# Side-chain swaps in an antibody Fv against a YugN-like protein

The target was a YugN-like family protein from Thermobacillus, possibly a single domain of it: MIIEQSGLNGMTSDLAHLDESAEKLGFVRWQWEYNRATYDLKLEDRSNGDEYFLRISTRAVEGKLESPDAILSIESVYIGKATFPHGLDYESPIPEPILNTAKQRLNELKTLLS

The starting Fv was: VH: QVQLVQSGAEVKKTGSSVKVSCKASGYNFTANPMHWVRQAPGQALEWMGHFSPSSDETKYNDKFKGRVTLTVDRSMSTAYMELSSLRSEDTAMYYCKTIRHLGAYWGQGTMVTVSS VL: DIVMTQSPDSLAVSLGERATINCKSSQSLYYDDDDVYYVTWYQQKPGQPPKLLIYWHDKRASGVPDRFSGSGSGTDFTLTISSLQAEDVAVYYCQNNYVGPYTFGQGTKVEIK

Structure prediction before any mutation:
């Protein structure tokens, strides 16, 4: 599920500030490339143990992501249900409590990056 | 509503120093590196360096060989560029700029005139 | 340091005609698995600071008219004005945003023929 109206798309920050802000909110950065990173927040439905990941995709605007002064842009925000063994299902419904928690965390991040 | 407001024009003698200020408003000063770019009359833009308030990282263009010092005052959301041992070829318009949310924002420029 | 070399140094184009500005970098400005290049284009009118036109070599900044487009690959990049307007008289600069120092091209002056 893509969260198209997060208010985060096109927002930018340097790497140091984005890492600090995202970590404060429970996100973990995954970086596969020098110019892209994702920030993942795990959300658990405690009623049945289902796991969901709120994922924020970013791309460099300036510099290399090994440098704390590189500038990243948020490109997209999406949430998926964790599947066995390590996939994400973007088509399954997201429980309303999980979606509300995700939206709250996104609003908090938006404030920190404003 | 992002604004970068720079200090006024300066007339300096060779061998002296100049310190230009750039006061930022309307955005999170800490989250965005501040760049300094100069332009001699009728010449190209020249990148001088940047300061990152979030990490205290600085990077300089080696052309200036340690004559440039970039600092910030976070409490005032103000960046400073100091250029020492001034030469006549340092006569230029000096700009601060930042990149925010896929936009670029520039100060109005500070003319520095260096005479012997 | 990355050298950005623009051509031509100046260009005279009739109103409504296409203007083409080239920028060549001394090395490639991309990451291995990406399809964007880290080249920025600025417009500077007399007595004004530069204005952002294009980022990521081909993405138009907000509020920039559709007649402006960026393209290129490898080390060769182009800014195109599809139909020149009177307000497009300016100097245009490319910039390296890949690695510091974030160098500029020498500029291309665009005039009405």
């Amino acid at each position: 599920m893509i969260i198209e109206q997060s208010g985060l798309n096109g927002m930018t920050s340097d790497l140091a500030h984005l890492d600090e802000s995202a970590e404060k909110l429970g996100f973990v950065r995954w970086q596969w490339e020098y110019n892209r990173a994702t920030y993942d927040l795990k959300l658990e439905d405690r009623s049945n143990g289902d796991e969901y990941f709120l994922r924020i995709s970013t791309r460099a605007v300036e510099g290399k992501l090994e440098s704390p002064d590189a500038i990243l842009s948020i490109e997209s925000v999406y949430i998926g249900k964790a599947t066995f063994p390590h996939g994400l299902d973007y088509e399954s419904p997201i429980p309303e409590p999980i979606l509300n928690t995700a939206k709250q965390r996104l609003n908090e991040l938006k404030t920190l990056l404003s | 509503q992002v604004q970068l407001v720079q200090s006024g024009a300066e007339v300096k003698k060779t061998g002296s120093s100049v310190k230009v200020s750039c006061k930022a408003s309307g955005y999170n000063f800490t989250a965005n590196p501040m760049h300094w770019v100069r332009q001699a009359p009728g010449q190209a833009l020249e990148w001088m360096g940047h300061f990152s308030p979030s990490s205290d990282e600085t990077k300089y263009n080696d052309k200036f060989k340690g004559r440039v010092t970039l600092t910030v005052d976070r409490s005032m959301s103000t960046a400073y560029m100091e250029l020492s041992s001034l030469r006549s070829e340092d006569t230029a318009m000096y700009y601060c700029k930042t990149i925010r949310h896929l936009g670029a924002y520039w100060g109005q420029g500070t003319m520095v005139t260096v005479s012997s | 340091d990355i050298v950005m070399t623009q051509s031509p140094d100046s260009l005279a184009v009739s109103l409504g005609e296409r203007a083409t500005i080239n920028c060549k970098s001394s090395q490639s400005l991309y990451y291995d698995d990406d399809d964007v290049y880290y080249v920025t284009w600025y417009q500077q009118k007399p007595g004004q600071p530069p204005k952002l036109l294009i980022y990521w070599h081909d993405k138009r900044a907000s509020g920039v008219p559709d007649r402006f487009s960026g393209s290129g690959s490898g080390t060769d990049f182009t800014l195109t004005i599809s139909s020149l307007q009177a307000e497009d008289v300016a100097v245009y600069y490319c910039q390296n945003n890949y690695v510091g120092p974030y160098t500029f091209g020498q500029g291309t002056k665009v005039e009405i023929k």

The site spanned the target's Gly10–Asp14 and Arg59–Glu62 strands, helical residues including His17 and Leu112, and loops bearing Asn35, Lys64 and Asp69. Binder residues are labelled VH or VL, and all others belong to the target. Numbering is sequential along each chain.

All structures and binding effects here came from computation, and none was measured. Each mutant was built on, and compared with, the best sequence so far, called the working design.

## 1. VH Y27Q and VH S52N

The calculation strongly disfavored VH Y27Q with VH S52N. VH Tyr27 had only grazed Ser114, while VH Ser52 in CDR-H2 had hydrogen-bonded to Asp14. The mutant could not be placed reliably, and the two swaps' effects could not be separated.

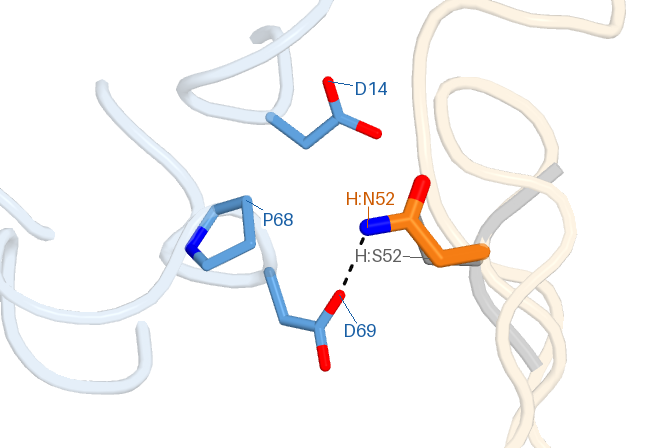
VH S52N beside Asp14, Pro68 and Asp69, with the old side chain gray, the new orange and the target blue. Dashes in these pictures mark polar contacts in a single prediction; the description keeps to bonds found in a majority of the models.

## 2. VH S52K

VH S52K was predicted to be very harmful. Lysine might have paired with Asp14 in place of serine's hydrogen bond, but no dependable binding geometry emerged. Its long side chain may simply not have fitted.

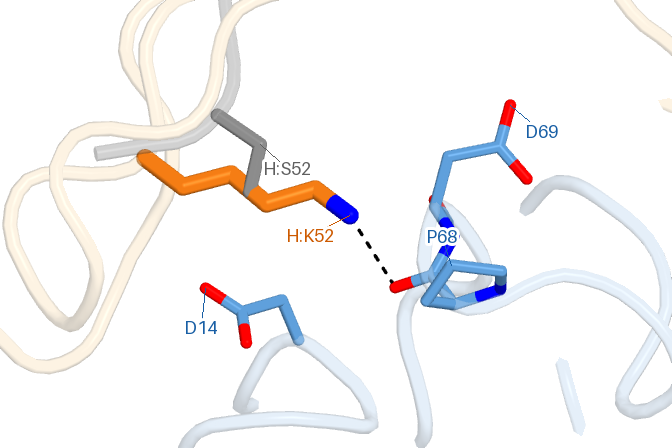
VH S52K with the target's Asp14, Pro68 and Asp69.

## 3. VL Y102G

VL Y102G gave what was expected to be a much weaker binder. The CDR-L3 tyrosine had rested against Glu62, and without it the complex was uncertain. Glycine probably removed that support and loosened the loop.

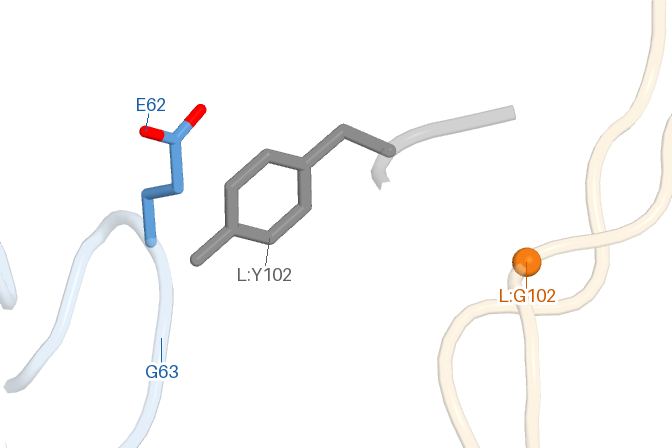
VL Y102G, overlaid on the earlier design's pose, with Glu62 and Gly63.

## 4. VH H101N

VH H101N was predicted to be harmless but no better, so it was not kept. In CDR-H3, asparagine preserved histidine's hydrogen bonds with Thr12 and its packing on Met11. Packing on Thr12 disappeared, while VH Arg100 gained a hydrogen bond to the Leu113 backbone.

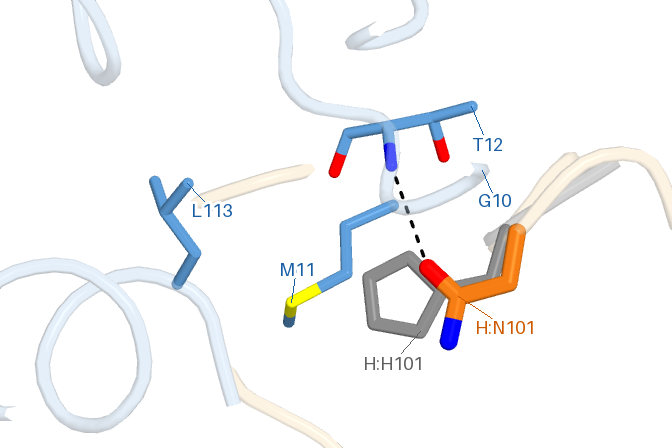
VH H101N with Gly10, Met11, Thr12 and Leu113.

## 5. VH S55D

With VH S55D, the modelled interface deteriorated sharply. The CDR-H2 serine had lain against Pro68, whereas the mutant found no convincing placement. Added negative charge near Asp69 was a plausible cause.

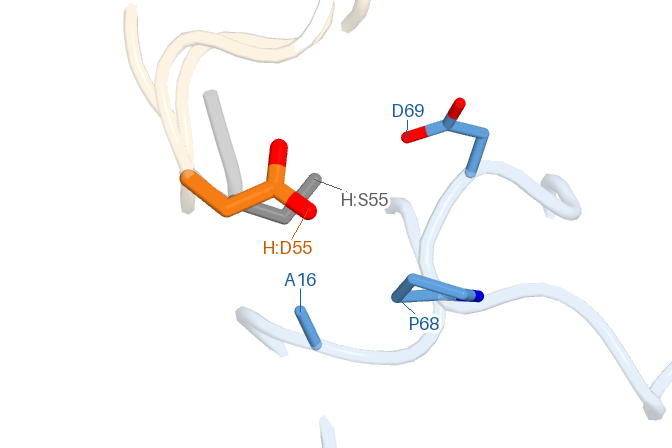
VH S55D with Ala16, Pro68 and Asp69.

## 6. VL Y38F

VL Y38F was disfavored by the calculation. Phenylalanine in CDR-L1 still packed on Ala60 and Val61 but lacked the hydroxyl that had bonded to the Ala60 backbone. VL Tyr31 also lost its hydrogen bond to Gly63, and VL Asp35 its salt bridge with Arg59, suggesting that the hydroxyl helped seat the loop.

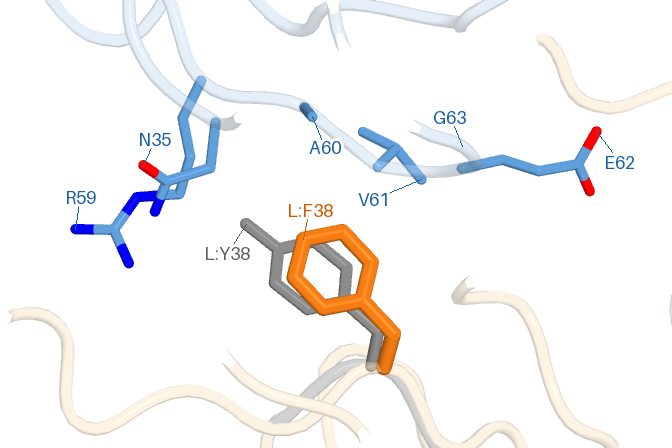
VL Y38F with Asn35 and the Arg59–Gly63 stretch.

## 7. VH S52D and VL N97S

Together, VH S52D and VL N97S were predicted to be very harmful. VH Ser52 had bonded to Asp14, and VL Asn97 in CDR-L3 to Glu62 and the Gly63 backbone. The new arrangement was unresolved. Aspartate beside Asp14 could have been repelled, though this pair could not establish that.

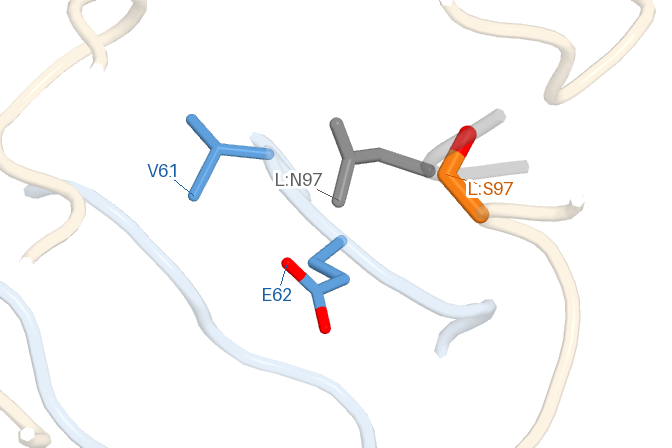
VL N97S with Val61 and Glu62.

## 8. VH A31W

The VH A31W mutant was expected to be a weaker binder. Tryptophan in CDR-H1 kept alanine's contact with His17 but lost the backbone hydrogen bond with Asp14. VH Asn28 also lost its bonds to His17, Leu112 and Ser114, as though the bulky ring had displaced the loop.

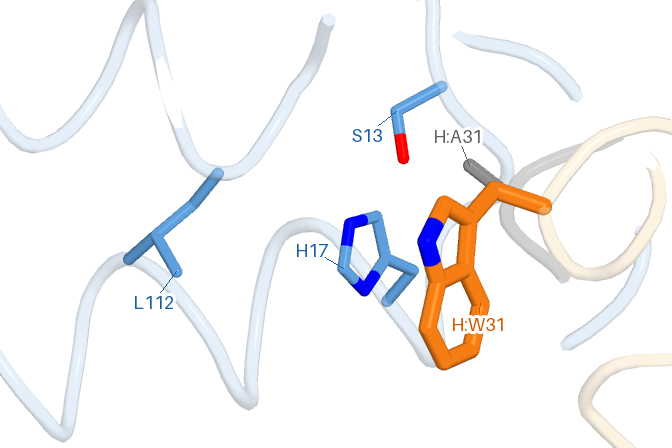
VH A31W with Ser13, His17 and Leu112.

## 9. VH A31D and VL Y38V

The calculation heavily disfavored VH A31D plus VL Y38V, leaving no trustworthy model of the complex. The pair put a charge where alanine had approached Asp14 and His17, and removed the ring and hydroxyl that had engaged Ala60. Either could have been responsible.

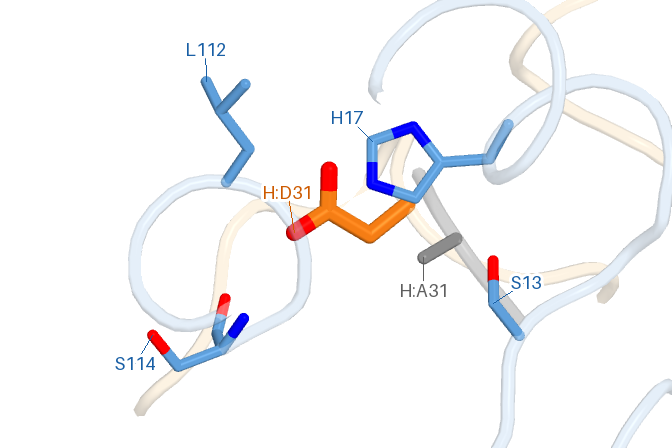
VH A31D with Ser13, His17, Leu112 and Ser114.

## 10. VH N28Y and VH S52N

Combining VH N28Y with VH S52N made the modelled interface deteriorate badly. VH Asn28 had hydrogen-bonded to His17, Leu112 and Ser114, but the new contacts could not be determined. Because the swap at VH position 52 had also featured in mutant 1, tyrosine could not be singled out.

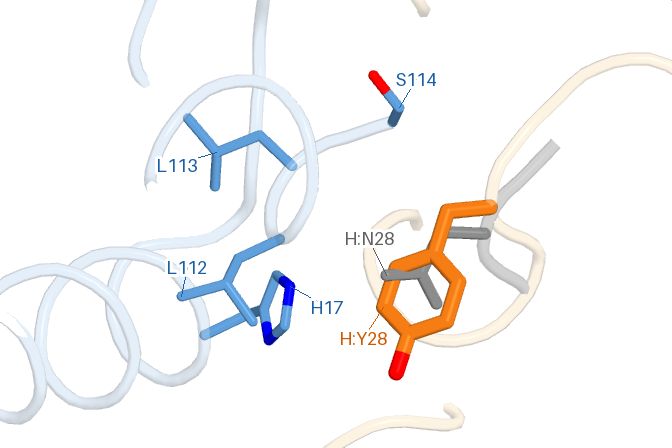
VH N28Y with His17, Leu112, Leu113 and Ser114.

## 11. VL Y38S and VL Y98L

VL Y38S with VL Y98L was predicted to bind far more weakly. Leucine packed on Lys64, which VL Tyr98 had only brushed, but serine made no lasting target contact. Some VH contacts with Ser114, Asp69 and His17 also vanished. Serine was probably too short to reach Ala60, although its effect was not isolated.

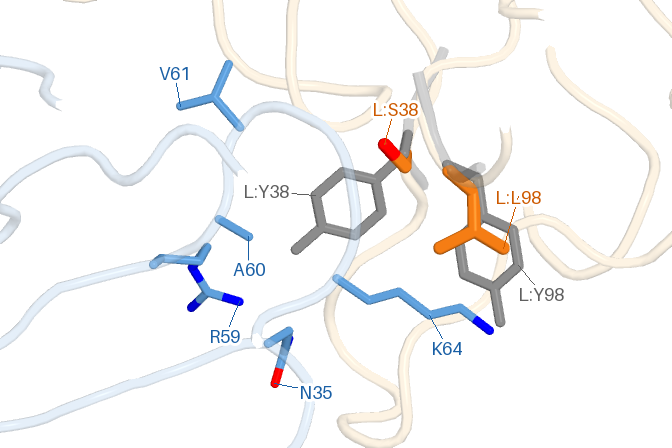
VL Y38S and VL Y98L with Asn35, Arg59, Ala60, Val61 and Lys64.

## 12. VH S52A and VH H101N

VH S52A with VH H101N was favored by the calculation and became the working design. Alanine gave up the Asp14 hydrogen bond and packed on Asp69, while asparagine again bonded with Thr12. VH Asn28's bond to Ser114 and VL Asp33's contact with Glu33 were lost.

Since VH H101N alone had been neutral, alanine probably supplied the gain, perhaps in concert with it. Every mutant with a larger residue at VH position 52 had fared badly, suggesting that size mattered more than hydrogen bonding.

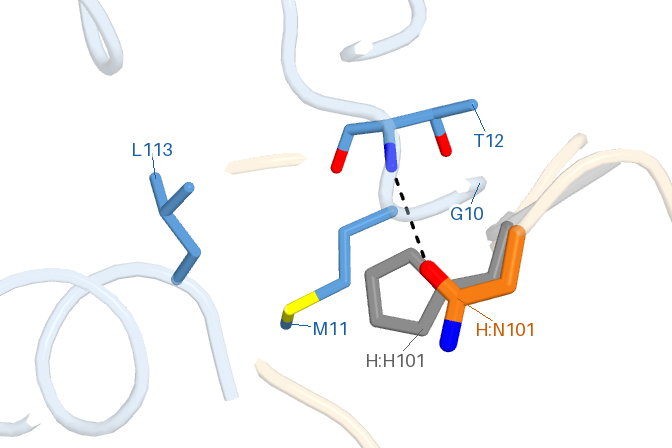
VH H101N with Gly10, Met11, Thr12 and Leu113.

## 13. VH T30I and VH R100V

The modelled interface improved with VH T30I and VH R100V, and both were carried forward. Isoleucine, like threonine, only skimmed Asp14 and His17. Valine kept arginine's faint contact with Thr12 but not with Leu113 or Ser114. Elsewhere, VH Asn28 gained packing on Leu113, and VL Val36 on Arg59. The swapped residues' own contacts did not explain the gain.

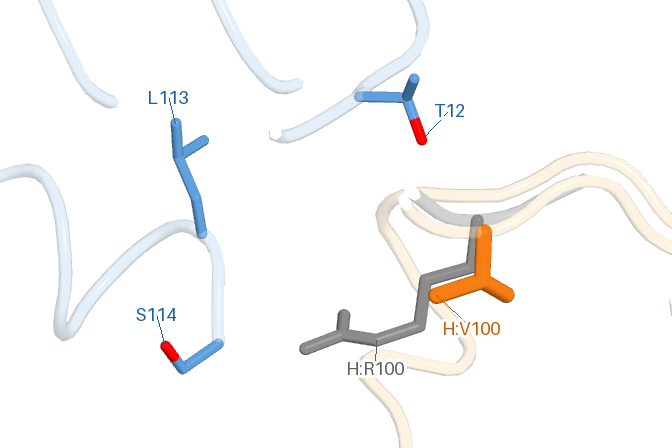
VH R100V with Thr12, Leu113 and Ser114.

## 14. VH S54H and VL N97F

The pair VH S54H and VL N97F was strongly disfavored by the calculation. Histidine traded serine's Asp14 hydrogen bond for one to Glu20, packing along Ala16 and His17. Phenylalanine stayed against Glu62 but could not hydrogen-bond to it. VH Asn32 and VH His50 gained bonds to Thr12 and Glu62, while other contacts with Pro68 and Thr12 disappeared. The added bulk may have shifted the fit.

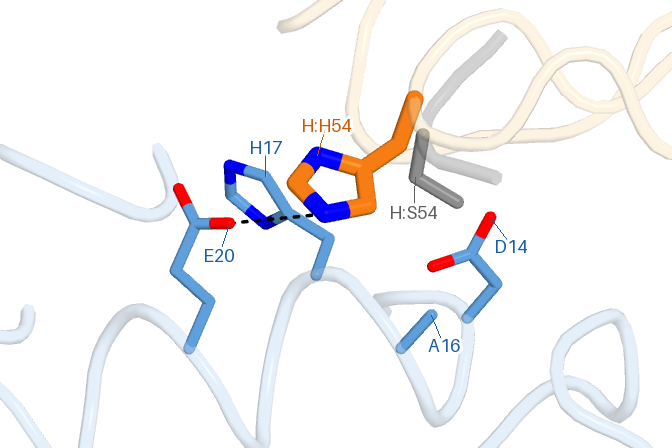
VH S54H with Asp14, Ala16, His17 and Glu20.

## 15. VL N97S

On its own, VL N97S made little predicted difference and was not adopted. Serine kept the backbone bond with Gly63 but lost the Glu62 contacts, and VL Val36 left Arg59. The amide thus seemed dispensable here, pointing toward VH S52D as mutant 7's problem, albeit in a different background.

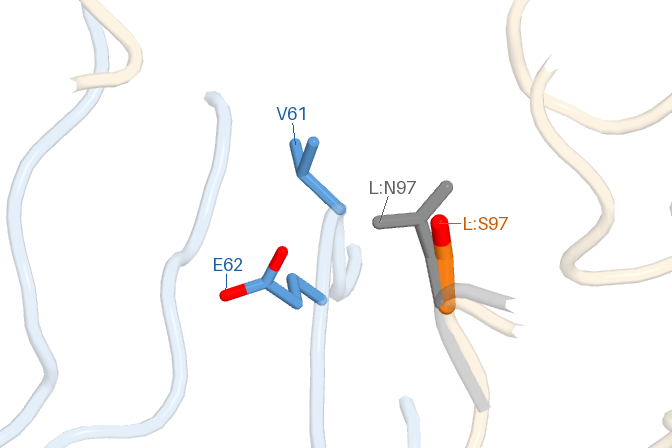
VL N97S with Val61 and Glu62.

## 16. VH N32H

VH N32H was predicted to be helpful and joined the working design. Asparagine in CDR-H1 had hardly reached Thr12, whereas histidine packed on it and hydrogen-bonded to its backbone and side chain. The polar ring apparently suited this strand. VH Pro33 gained packing on Asp69 and VH Ile99 on Glu62, while VH Leu102 left Thr12.

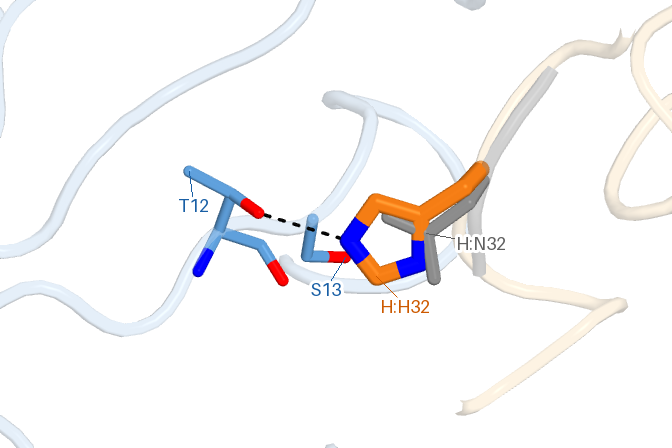
VH N32H with Thr12 and Ser13.

## 17. VL N97Y and VL Y102K

A much weaker binder was expected from VL N97Y with VL Y102K. Lysine formed a salt bridge with Glu62 but lost the former ring's packing on Gly63. VL Tyr97 lacked asparagine's hydrogen bond to Glu62, and VH Ile99 lost contact with that glutamate. Despite a new backbone bond between VL Tyr98 and Gly63, the rearranged side chains probably fitted less well.

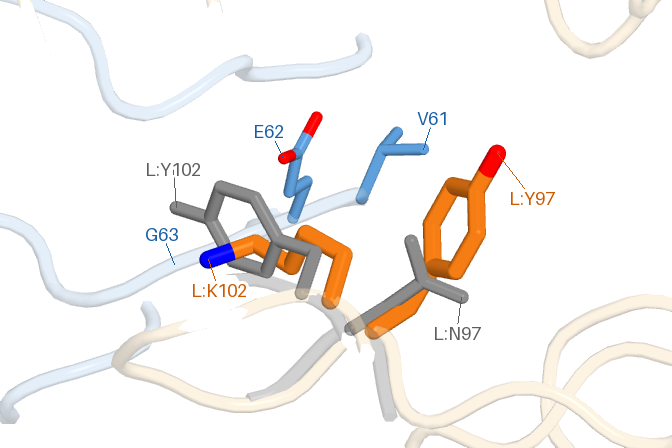
VL N97Y and VL Y102K with Val61, Glu62 and Gly63.

## What this target wants from a binder

Mutant 16 was the best overall, with a confidently modelled interface and far better predicted binding than the start. It carried VH T30I, N32H, S52A, R100V and H101N, with VL unchanged.

Its sequence was: VH: QVQLVQSGAEVKKTGSSVKVSCKASGYNFIAHPMHWVRQAPGQALEWMGHFAPSSDETKYNDKFKGRVTLTVDRSMSTAYMELSSLRSEDTAMYYCKTIVNLGAYWGQGTMVTVSS VL: DIVMTQSPDSLAVSLGERATINCKSSQSLYYDDDDVYYVTWYQQKPGQPPKLLIYWHDKRASGVPDRFSGSGSGTDFTLTISSLQAEDVAVYYCQNNYVGPYTFGQGTKVEIK

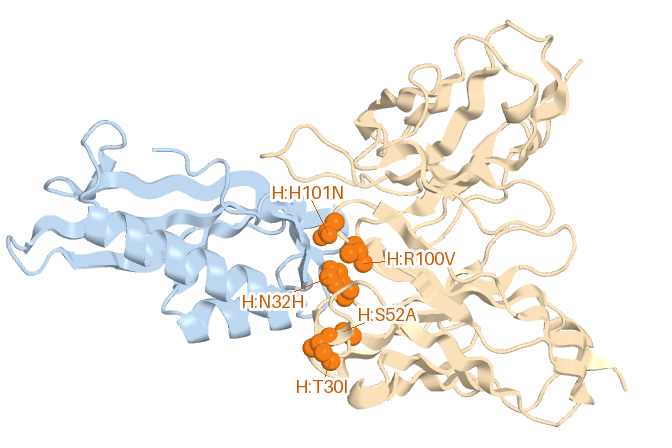
The final complex, with the target pale blue, the binder pale orange and side chains that differ from the start as orange spheres.

The predictions favored polar partners for Thr12: histidine at VH 32, and asparagine or histidine at VH 101. Near Asp14 and Asp69 they favored small, uncharged residues, namely VH Ala31, VH Ala52 and VH Ser55, with VH Ser54 retaining the Asp14 hydrogen bond. VH Ile30 and VH Val100 were favored as a pair.

In VL, the calculation preferred Tyr38, with both ring and hydroxyl, against the target's Ala60 and Val61, and VL Tyr102 against Glu62. VL position 97 accepted asparagine or serine. The final model also held salt bridges, never directly tested, from VH Lys59 to Asp69 and from VL Asp34 to Arg36 and Arg59.

The predictions argued against bulk at VH 31 or 52, acids in CDR-H2 near the target's aspartates, and replacing VL Tyr38 or VL Tyr102. Aromatics at VL 97 were also suspect, though tested only in pairs. Overall, close fit appeared to matter more than any single added hydrogen bond or salt bridge.